The starting design is a 122-residue nanobody modelled against an RNA methyltransferase from Gammaproteobacteria.

Target sequence: MTQPEGFSCIGLINPKSPENVGAIMRAAGCYGVASVFYTGTRYDRAKQFVTDTKRVSDHIPLIGVERLQDVLPLGCVPVAVEMVEGAVELPRYRHPRRAFYIFGSEDEQLAKTREIREWCRDVVYIPTIGCMNLAASVNVVLYDRLAKGNRMQE

Starting design: AVQLQASGGGFVQPGGSLRLSCAASGFTGRIIYMGWFRQAPGKEREFVSYINSASGRTYYEDSVKGRFTISRDNSKNTVYLQMNSLRAEDTATYYCAAETLSSSRGPLKEYWGQGTQVTVSS

Computed backbone of the complex, before any changes:
């Protein structure tokens, strides 16, 4: 498998489910994501009641932060993944070589956090008929990035 | 005080090699990333290479991949960039950078070293 070009990291807005976060961390390991940041406290509380089996999380930082805007790595383009008016459909999207992908929570839309969406340079959506699980959405975006490795935007 | 001291630049012919080093001291909080950016005259500063301090995973700009290798000596808190098969377009001032995160969920803070000049010319 060809390793992904460039640099990527993930921001999660107020995630809830340890199962989703765990699946996201496994995807992060598979796709070479540098770090995963999250906001809110729901995951912190929920993980206290789940045995941590995340050898991948031991190698890739999973870090709770106050604001995702505060942790944009140098030279990264913030990219919101949300189905809103004006978003670019993922198949037509050219990923930045250095990207910070931001995903909403399982039960909360990025639309409720307009500040973050307006801060992002790009907004993309996955053109599906039904709603997609948070961890599945992360996997789809990361695989799309991998598949497009030779067409990334600088 | 936080300091990043870069060294190892110089003048080299195309096809040659140089090794840059960056010694870090005085940091508080968690170093998340360390690496190198470069800036040629009249151009914007561009990413060259990063290393993730936790995982050890490395990242490269496409134009340097396969020619440059970043590494870290954790015992000395020093990052190296081995530059092989150098080309004229690699001519630039190379800057060491580090990004840190405080344990209080604060912002990612960026620190820059002084540049070291790399000149590749026949």
């Amino acid at each position: 498998m060809t390793q992904p070009e460039g640099f990527s990291c993930i921001g999660l807005i107020n995630p809830k489910s340890p199962e989703n976060v765990g699946a996201i961390m496994r995807a992060a390991g598979c796709y070479g994501v540098a770090s995963v940041f999250y906001t809110g406290t729901r995951y912190d509380r929920a993980k206290q009641f789940v045995t941590d089996t995340k050898r991948v999380s031991d190698h890739i930082p999973l870090i709770g932060v106050e604001r995702l805007q505060d942790v944009l790595p140098l030279g990264c383009v913030p990219v919101a993944v949300e189905m809103v008016e004006g978003a670019v459909e993922l198949p037509r999207y050219r990923h930045p070589r250095r990207a910070f992908y931001i995903f909403g929570s399982e039960d909360e839309q990025l639309a409720k956090t307009r500040e973050i969406r307006e801060w992002c340079r790009d907004v993309v959506y996955i053109p599906t008929i039904g709603c997609m699980n948070l961890a599945a959405s992360v996997n789809v975006v990361l695989y799309d990035r991998l598949a497009k490795g030779n067409r990334m935007q600088e | 005080a936080v300091q990043l001291q870069a060294s190892g630049g110089g003048f080299v012919q195309p096809g040659g090699s140089l090794r840059l080093s960056c010694a870090a001291s005085g940091f508080t909080g968690r170093i998340i990333y360390m690496g190198w950016f470069r800036q040629a005259p009249g151009k914007e500063r561009e990413f060259v290479s990063y290393i993730n301090s936790a995982s050890g995973r490395t990242y490269y700009e496409d134009s340097v991949k396969g020619r440059f290798t970043i590494s870290r000596d954790n015992s000395k808190n020093t990052v190296y960039l081995q530059m092989n098969s150098l080309r004229a377009e690699d001519t630039a001032t190379y800057y060491c950078a580090a990004e840190t995160l405080s344990s209080s969920r604060g912002p990612l803070k960026e620190y820059w070293g002084q540049g070291t000049q790399v000149t590749v010319s026949s």

The binder's CDR1 and CDR2 sit against target F7, A34 and P61, while CDR3 follows the target from I63 to L74. Framework side chains also cover target L74 and form salt bridges with target E5 and R97. Numbering is sequential along each chain rather than by an antibody scheme.

Every structure and binding effect here is computed, not measured. Each candidate makes one edit to the parent sequence, the best binder so far, and only predicted improvements are carried forward.

## Candidate 1

Q: Binder Y50, in CDR2, rests against target F7. Should Y50H be avoided?

A: Yes, predicted binding drops. The variant has no reliable pose, but the smaller, more polar histidine probably makes a poorer partner for a phenylalanine ring.

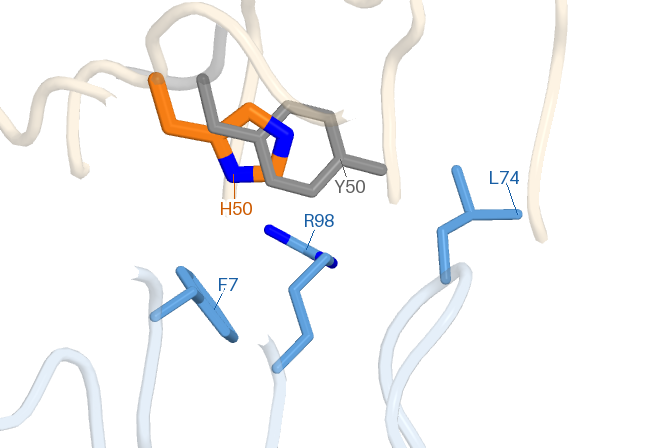
Y50H near target F7, L74 and R98, with the old side chain gray, the new one orange and target residues blue. Only one of the repeated predictions is pictured each time, with dashes for its possible hydrogen bonds; only those that persist from model to model count as bonds in the text.

## Candidate 2

Q: Binder R105, in CDR3, forms a salt bridge with target D44, lies along G64 and V65, and hydrogen-bonds to the backbones of G40, V65 and E66. Give me a call on R105G: keep, cut, or indifferent?

A: Cut; predicted binding worsens sharply, and the binder cannot be placed with confidence. Glycine removes the whole charged side chain and may also loosen the loop.

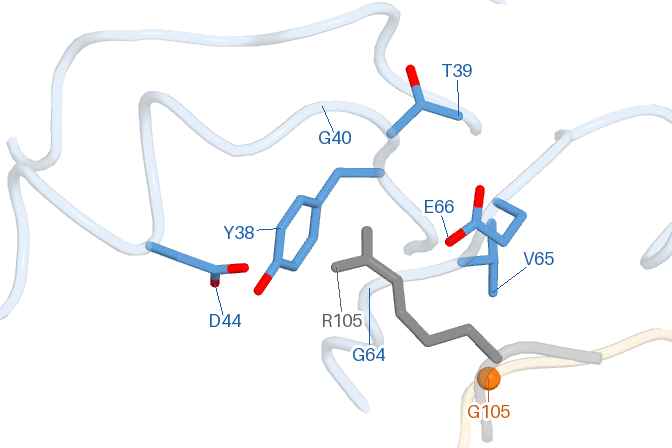
R105G near target G40, D44, V65 and E66.

## Candidate 3

Q: R105M replaces the same arginine, the partner of target D44. Is this variant predicted to be the better binder?

A: No, it is predicted worse, with an uncertain pose. Methionine is long and flexible but neutral, which suggests that reach alone is insufficient beside the target's acidic residues.

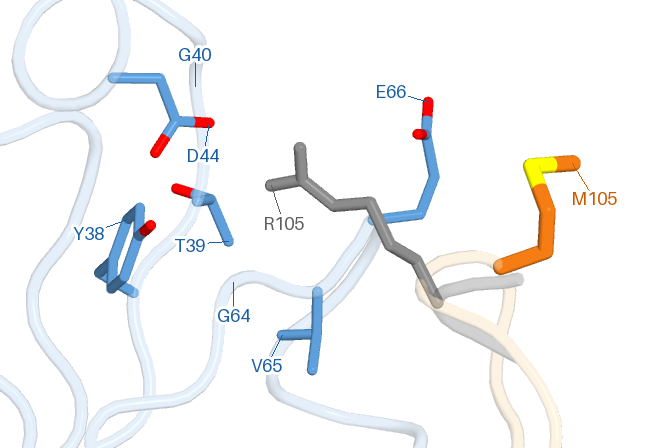
R105M beside target D44, G64, V65 and E66.

## Candidate 4

Q: Binder Y33, in CDR1, contacts target F7, A34 and P73 and hydrogen-bonds to S35. In which direction does Y33D push binding?

A: Steeply downward in the prediction, and no dependable pose emerges. Aspartate likely loses the ring's packing while bringing a charge into a largely nonpolar patch.

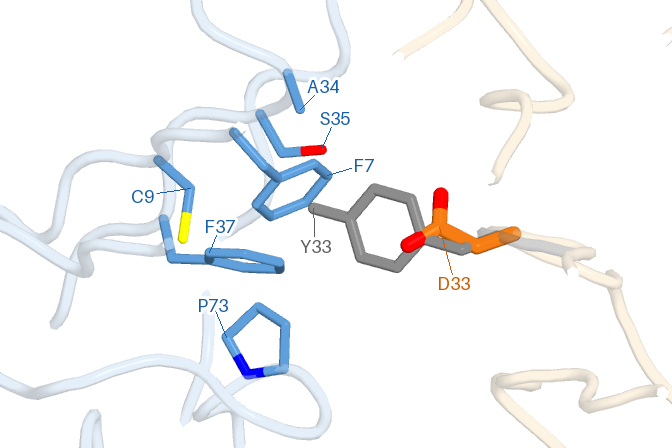
Y33D laid onto the parent sequence's pose, among target F7, A34, S35 and P73.

## Candidate 5

Q: Binder E99, in CDR3, lies against target P73 and L74 and hydrogen-bonds to the L74 backbone. Should E99F be avoided?

A: Yes, computed binding falls a long way. The new contacts are uncertain, but phenylalanine's side chain cannot make that hydrogen bond and may crowd the target loop.

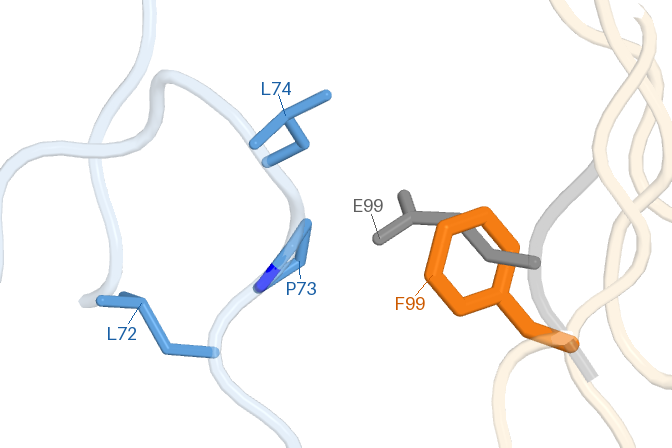
E99F beside target L72, P73 and L74.

## Candidate 6

Q: E99D shortens the same glutamate, which reaches the backbone of target L74. Keep, cut, or indifferent?

A: Cut; modelled binding is far worse, with no trustworthy pose. The charge is preserved, so the likely problem is that aspartate falls short of the backbone.

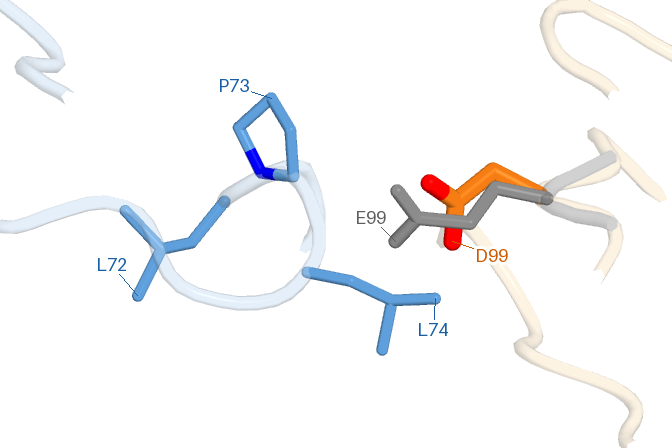
E99D next to target L72, P73 and L74.

## Candidate 7

Q: Binder A54, in CDR2, touches target P61. Is the A54G variant predicted to be the better binder here?

A: No, it is predicted comparable, so alanine stays. Glycine only grazes target H59. Elsewhere, binder R105 gains contact with target E66, and binder E61 no longer sits near the like-charged target E154. The methyl group seems to matter little, unless these shifts offset its loss.

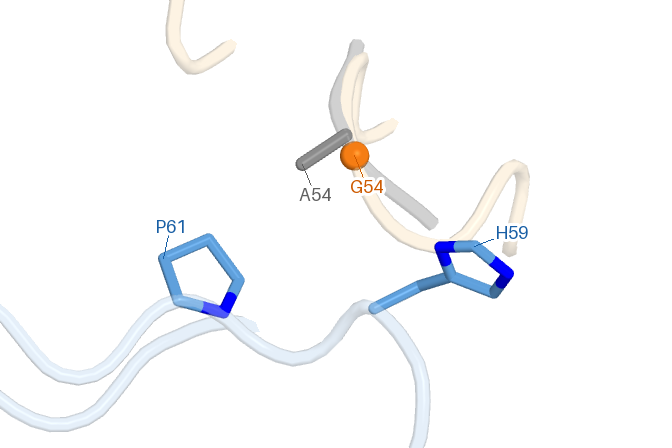
A54G near target H59 and P61.

## Candidate 8

Q: Binder R105 runs past target G64 and V65 to pair with D44. In which direction does R105L push binding?

A: Strongly downward, by prediction, and the pose is unresolved. Leucine is shorter, branched and nonpolar, so it presumably offers little to the acidic groups and backbone carbonyls here.

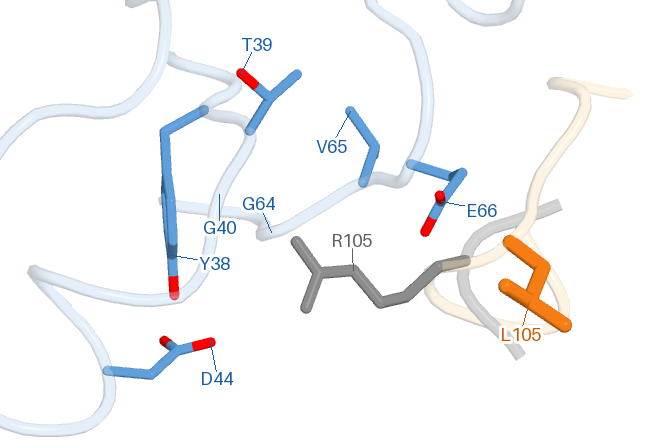
R105L among target G40, D44, G64 and V65.

## Candidate 9

Q: Binder N52, in CDR2, hydrogen-bonds to the backbone of target A34 and touches P61. Should N52F be avoided?

A: Yes, binding is expected to drop heavily. No reliable pose shows why, but the ring may be too large for the space between those target residues.

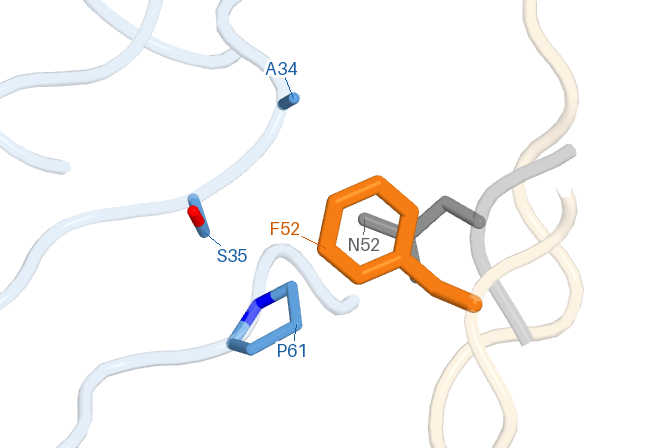
N52F near target A34, S35 and P61.

## Candidate 10

Q: Binder I32, in CDR1, only brushes target S35 and I63. What is the call on I32L: keep, cut, or indifferent?

A: Keep; predicted binding improves, and I32L joins the parent sequence. Leucine settles against target F37 and I63, probably because branching farther from the backbone helps it reach these hydrophobic strand residues. Binder S55 also gains packing with target H59, while binder Y33 loses touch with target A34.

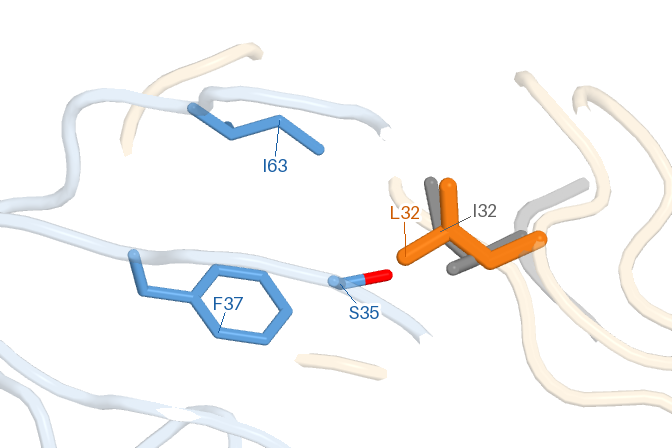
I32L beside target S35, F37 and I63.

## Candidate 11

Q: Binder L108, in CDR3, leans on target V71 and shares a backbone-to-backbone hydrogen bond with D70. Is the L108P variant predicted to be the better binder?

A: No, it is predicted far worse and has no convincing placement. Proline lacks a backbone NH and restricts the loop's shape, so it likely disrupts that pairing.

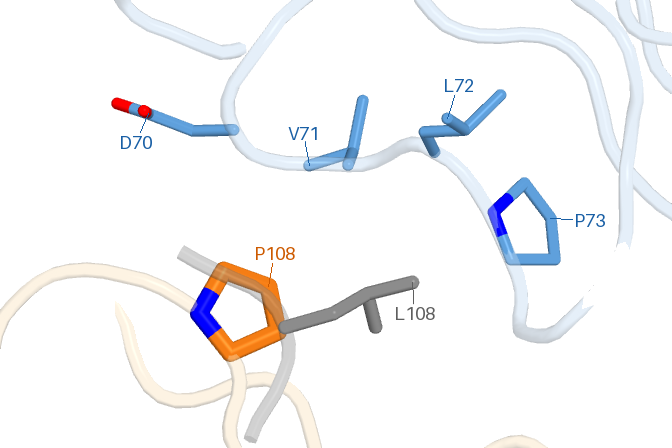
L108P laid onto the parent sequence's pose, beside target D70, V71, L72 and P73.

## Candidate 12

Q: L108H replaces the same leucine against target D70 and V71. In which direction does it push binding?

A: Downward, in the model. Histidine retains both contacts and adds hydrogen bonds to the backbones of target D70 and L72, while binder R105 gains one to target G40. These contacts do not explain the decline; partly burying a polar ring may cost more than the bonds repay.

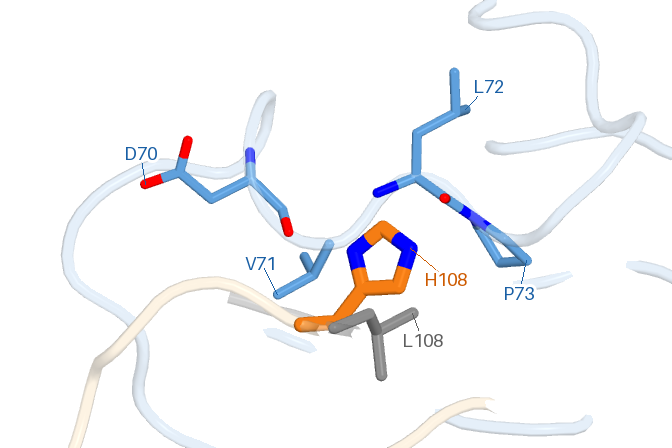
L108H near target D70, V71 and L72.

## Candidate 13

Q: Binder E110, in CDR3, sits against target L74. Should E110S be avoided?

A: No, it boosts predicted binding and joins I32L in the parent sequence. Serine still touches target L74, so the contacts leave the gain unexplained. A small neutral residue may be easier to accommodate beside leucine than a carboxylate.

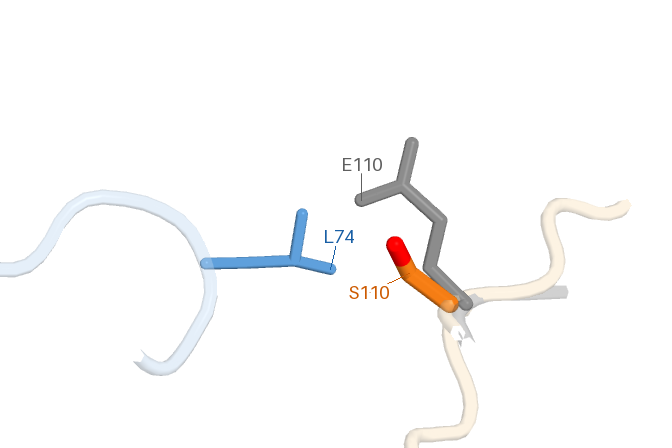
E110S beside target L74.

## Candidate 14

Q: Binder N52 still hydrogen-bonds to the backbone of target A34. Give me a call on N52V: keep, cut, or indifferent?

A: Keep; computed binding improves, and the parent sequence takes on N52V. Valine trades the hydrogen bond for packing against target A34 and P61, and binder K65 loses a bond to the backbone of target Q3. A compact nonpolar group apparently fits where phenylalanine is too bulky.

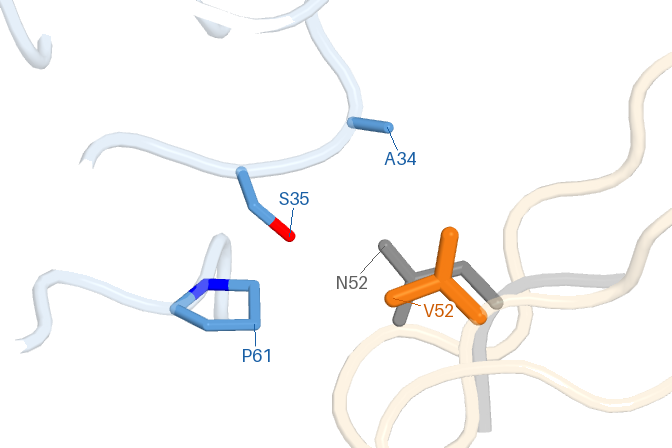
N52V among target A34, S35 and P61.

## Candidate 15

Q: Binder Y33 now contacts target F7, S35 and P73, with a hydrogen bond to S35. Is the Y33W variant predicted to be the better binder here?

A: No, it is predicted comparable, and tyrosine stays. Tryptophan keeps the packing and extends to target C9 and F37 but loses the hydrogen bond, while binder K65 regains its bond to target Q3. Broader coverage may roughly balance the lost polar contact.

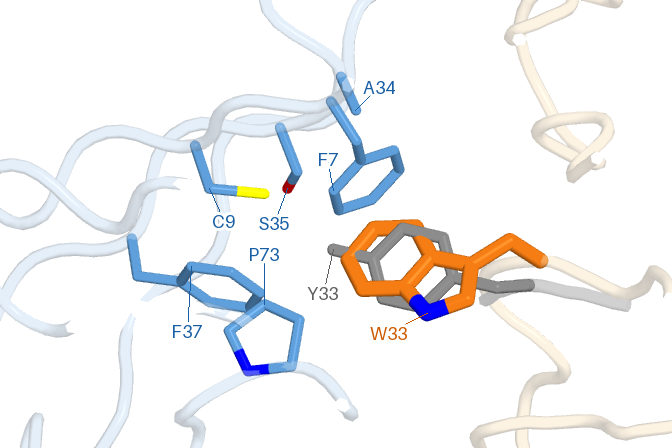
Y33W among target F7, C9, S35, F37 and P73.

## Candidate 16

Q: Binder R105 now lies along target G64 to E66, hydrogen-bonds to the V65 and E66 backbones, and makes its salt bridge with E66. In which direction does R105K push binding?

A: Nowhere much; predicted binding stays about level, and arginine remains. Lysine keeps the packing with target V65 and the backbone bond to E66, but not the salt bridge. A long, positive side chain may matter more than any particular ion pair.

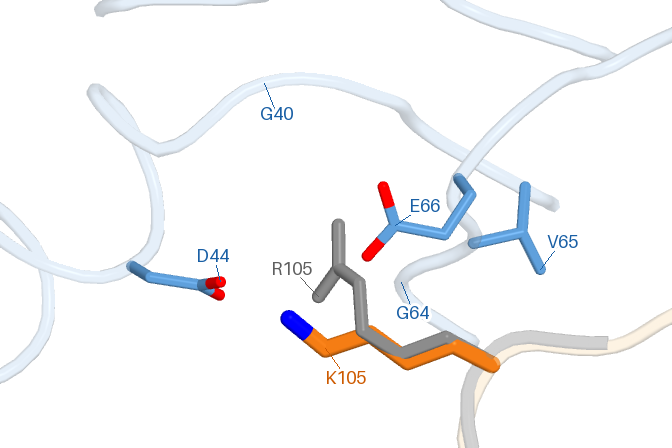
R105K near target D44, G64, V65 and E66.

## What the predictions favor

The best design combines I32L/N52V/E110S and is predicted to bind far better than the start, with a confidently modelled interface.

Final design: AVQLQASGGGFVQPGGSLRLSCAASGFTGRILYMGWFRQAPGKEREFVSYIVSASGRTYYEDSVKGRFTISRDNSKNTVYLQMNSLRAEDTATYYCAAETLSSSRGPLKSYWGQGTQVTVSS

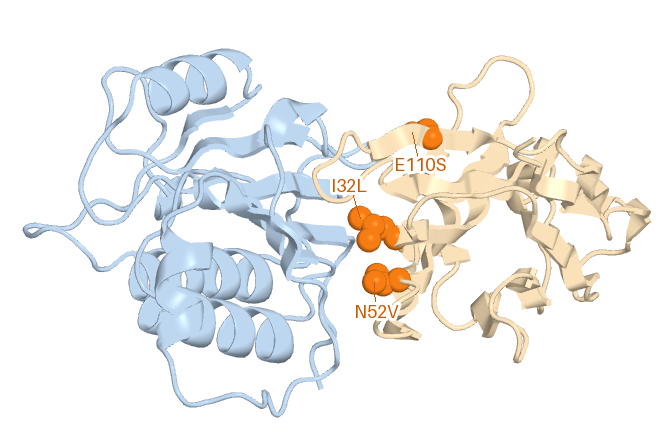
The whole final complex, with the target pale blue, the binder pale orange and the I32L/N52V/E110S side chains as orange spheres.

In the binder's CDR1 and CDR2, the predictions favor well-fitted nonpolar surfaces: leucine at 32 against target F37 and I63, tyrosine or tryptophan at 33 and tyrosine at 50 against target F7, and compact valine at 52 against target A34 and P61. Position 54 accepts alanine or glycine.

In CDR3, they favor glutamate at 99 to reach the backbone of target L74, arginine or lysine at 105 along target V65 and E66, leucine at 108 with its backbone paired to target D70, and small, neutral serine at 110.

They argue against aspartate at binder position 33, histidine at 50, a bulky ring at 52, a shorter or aromatic side chain at 99, uncharged residues at 105, and proline or histidine at 108.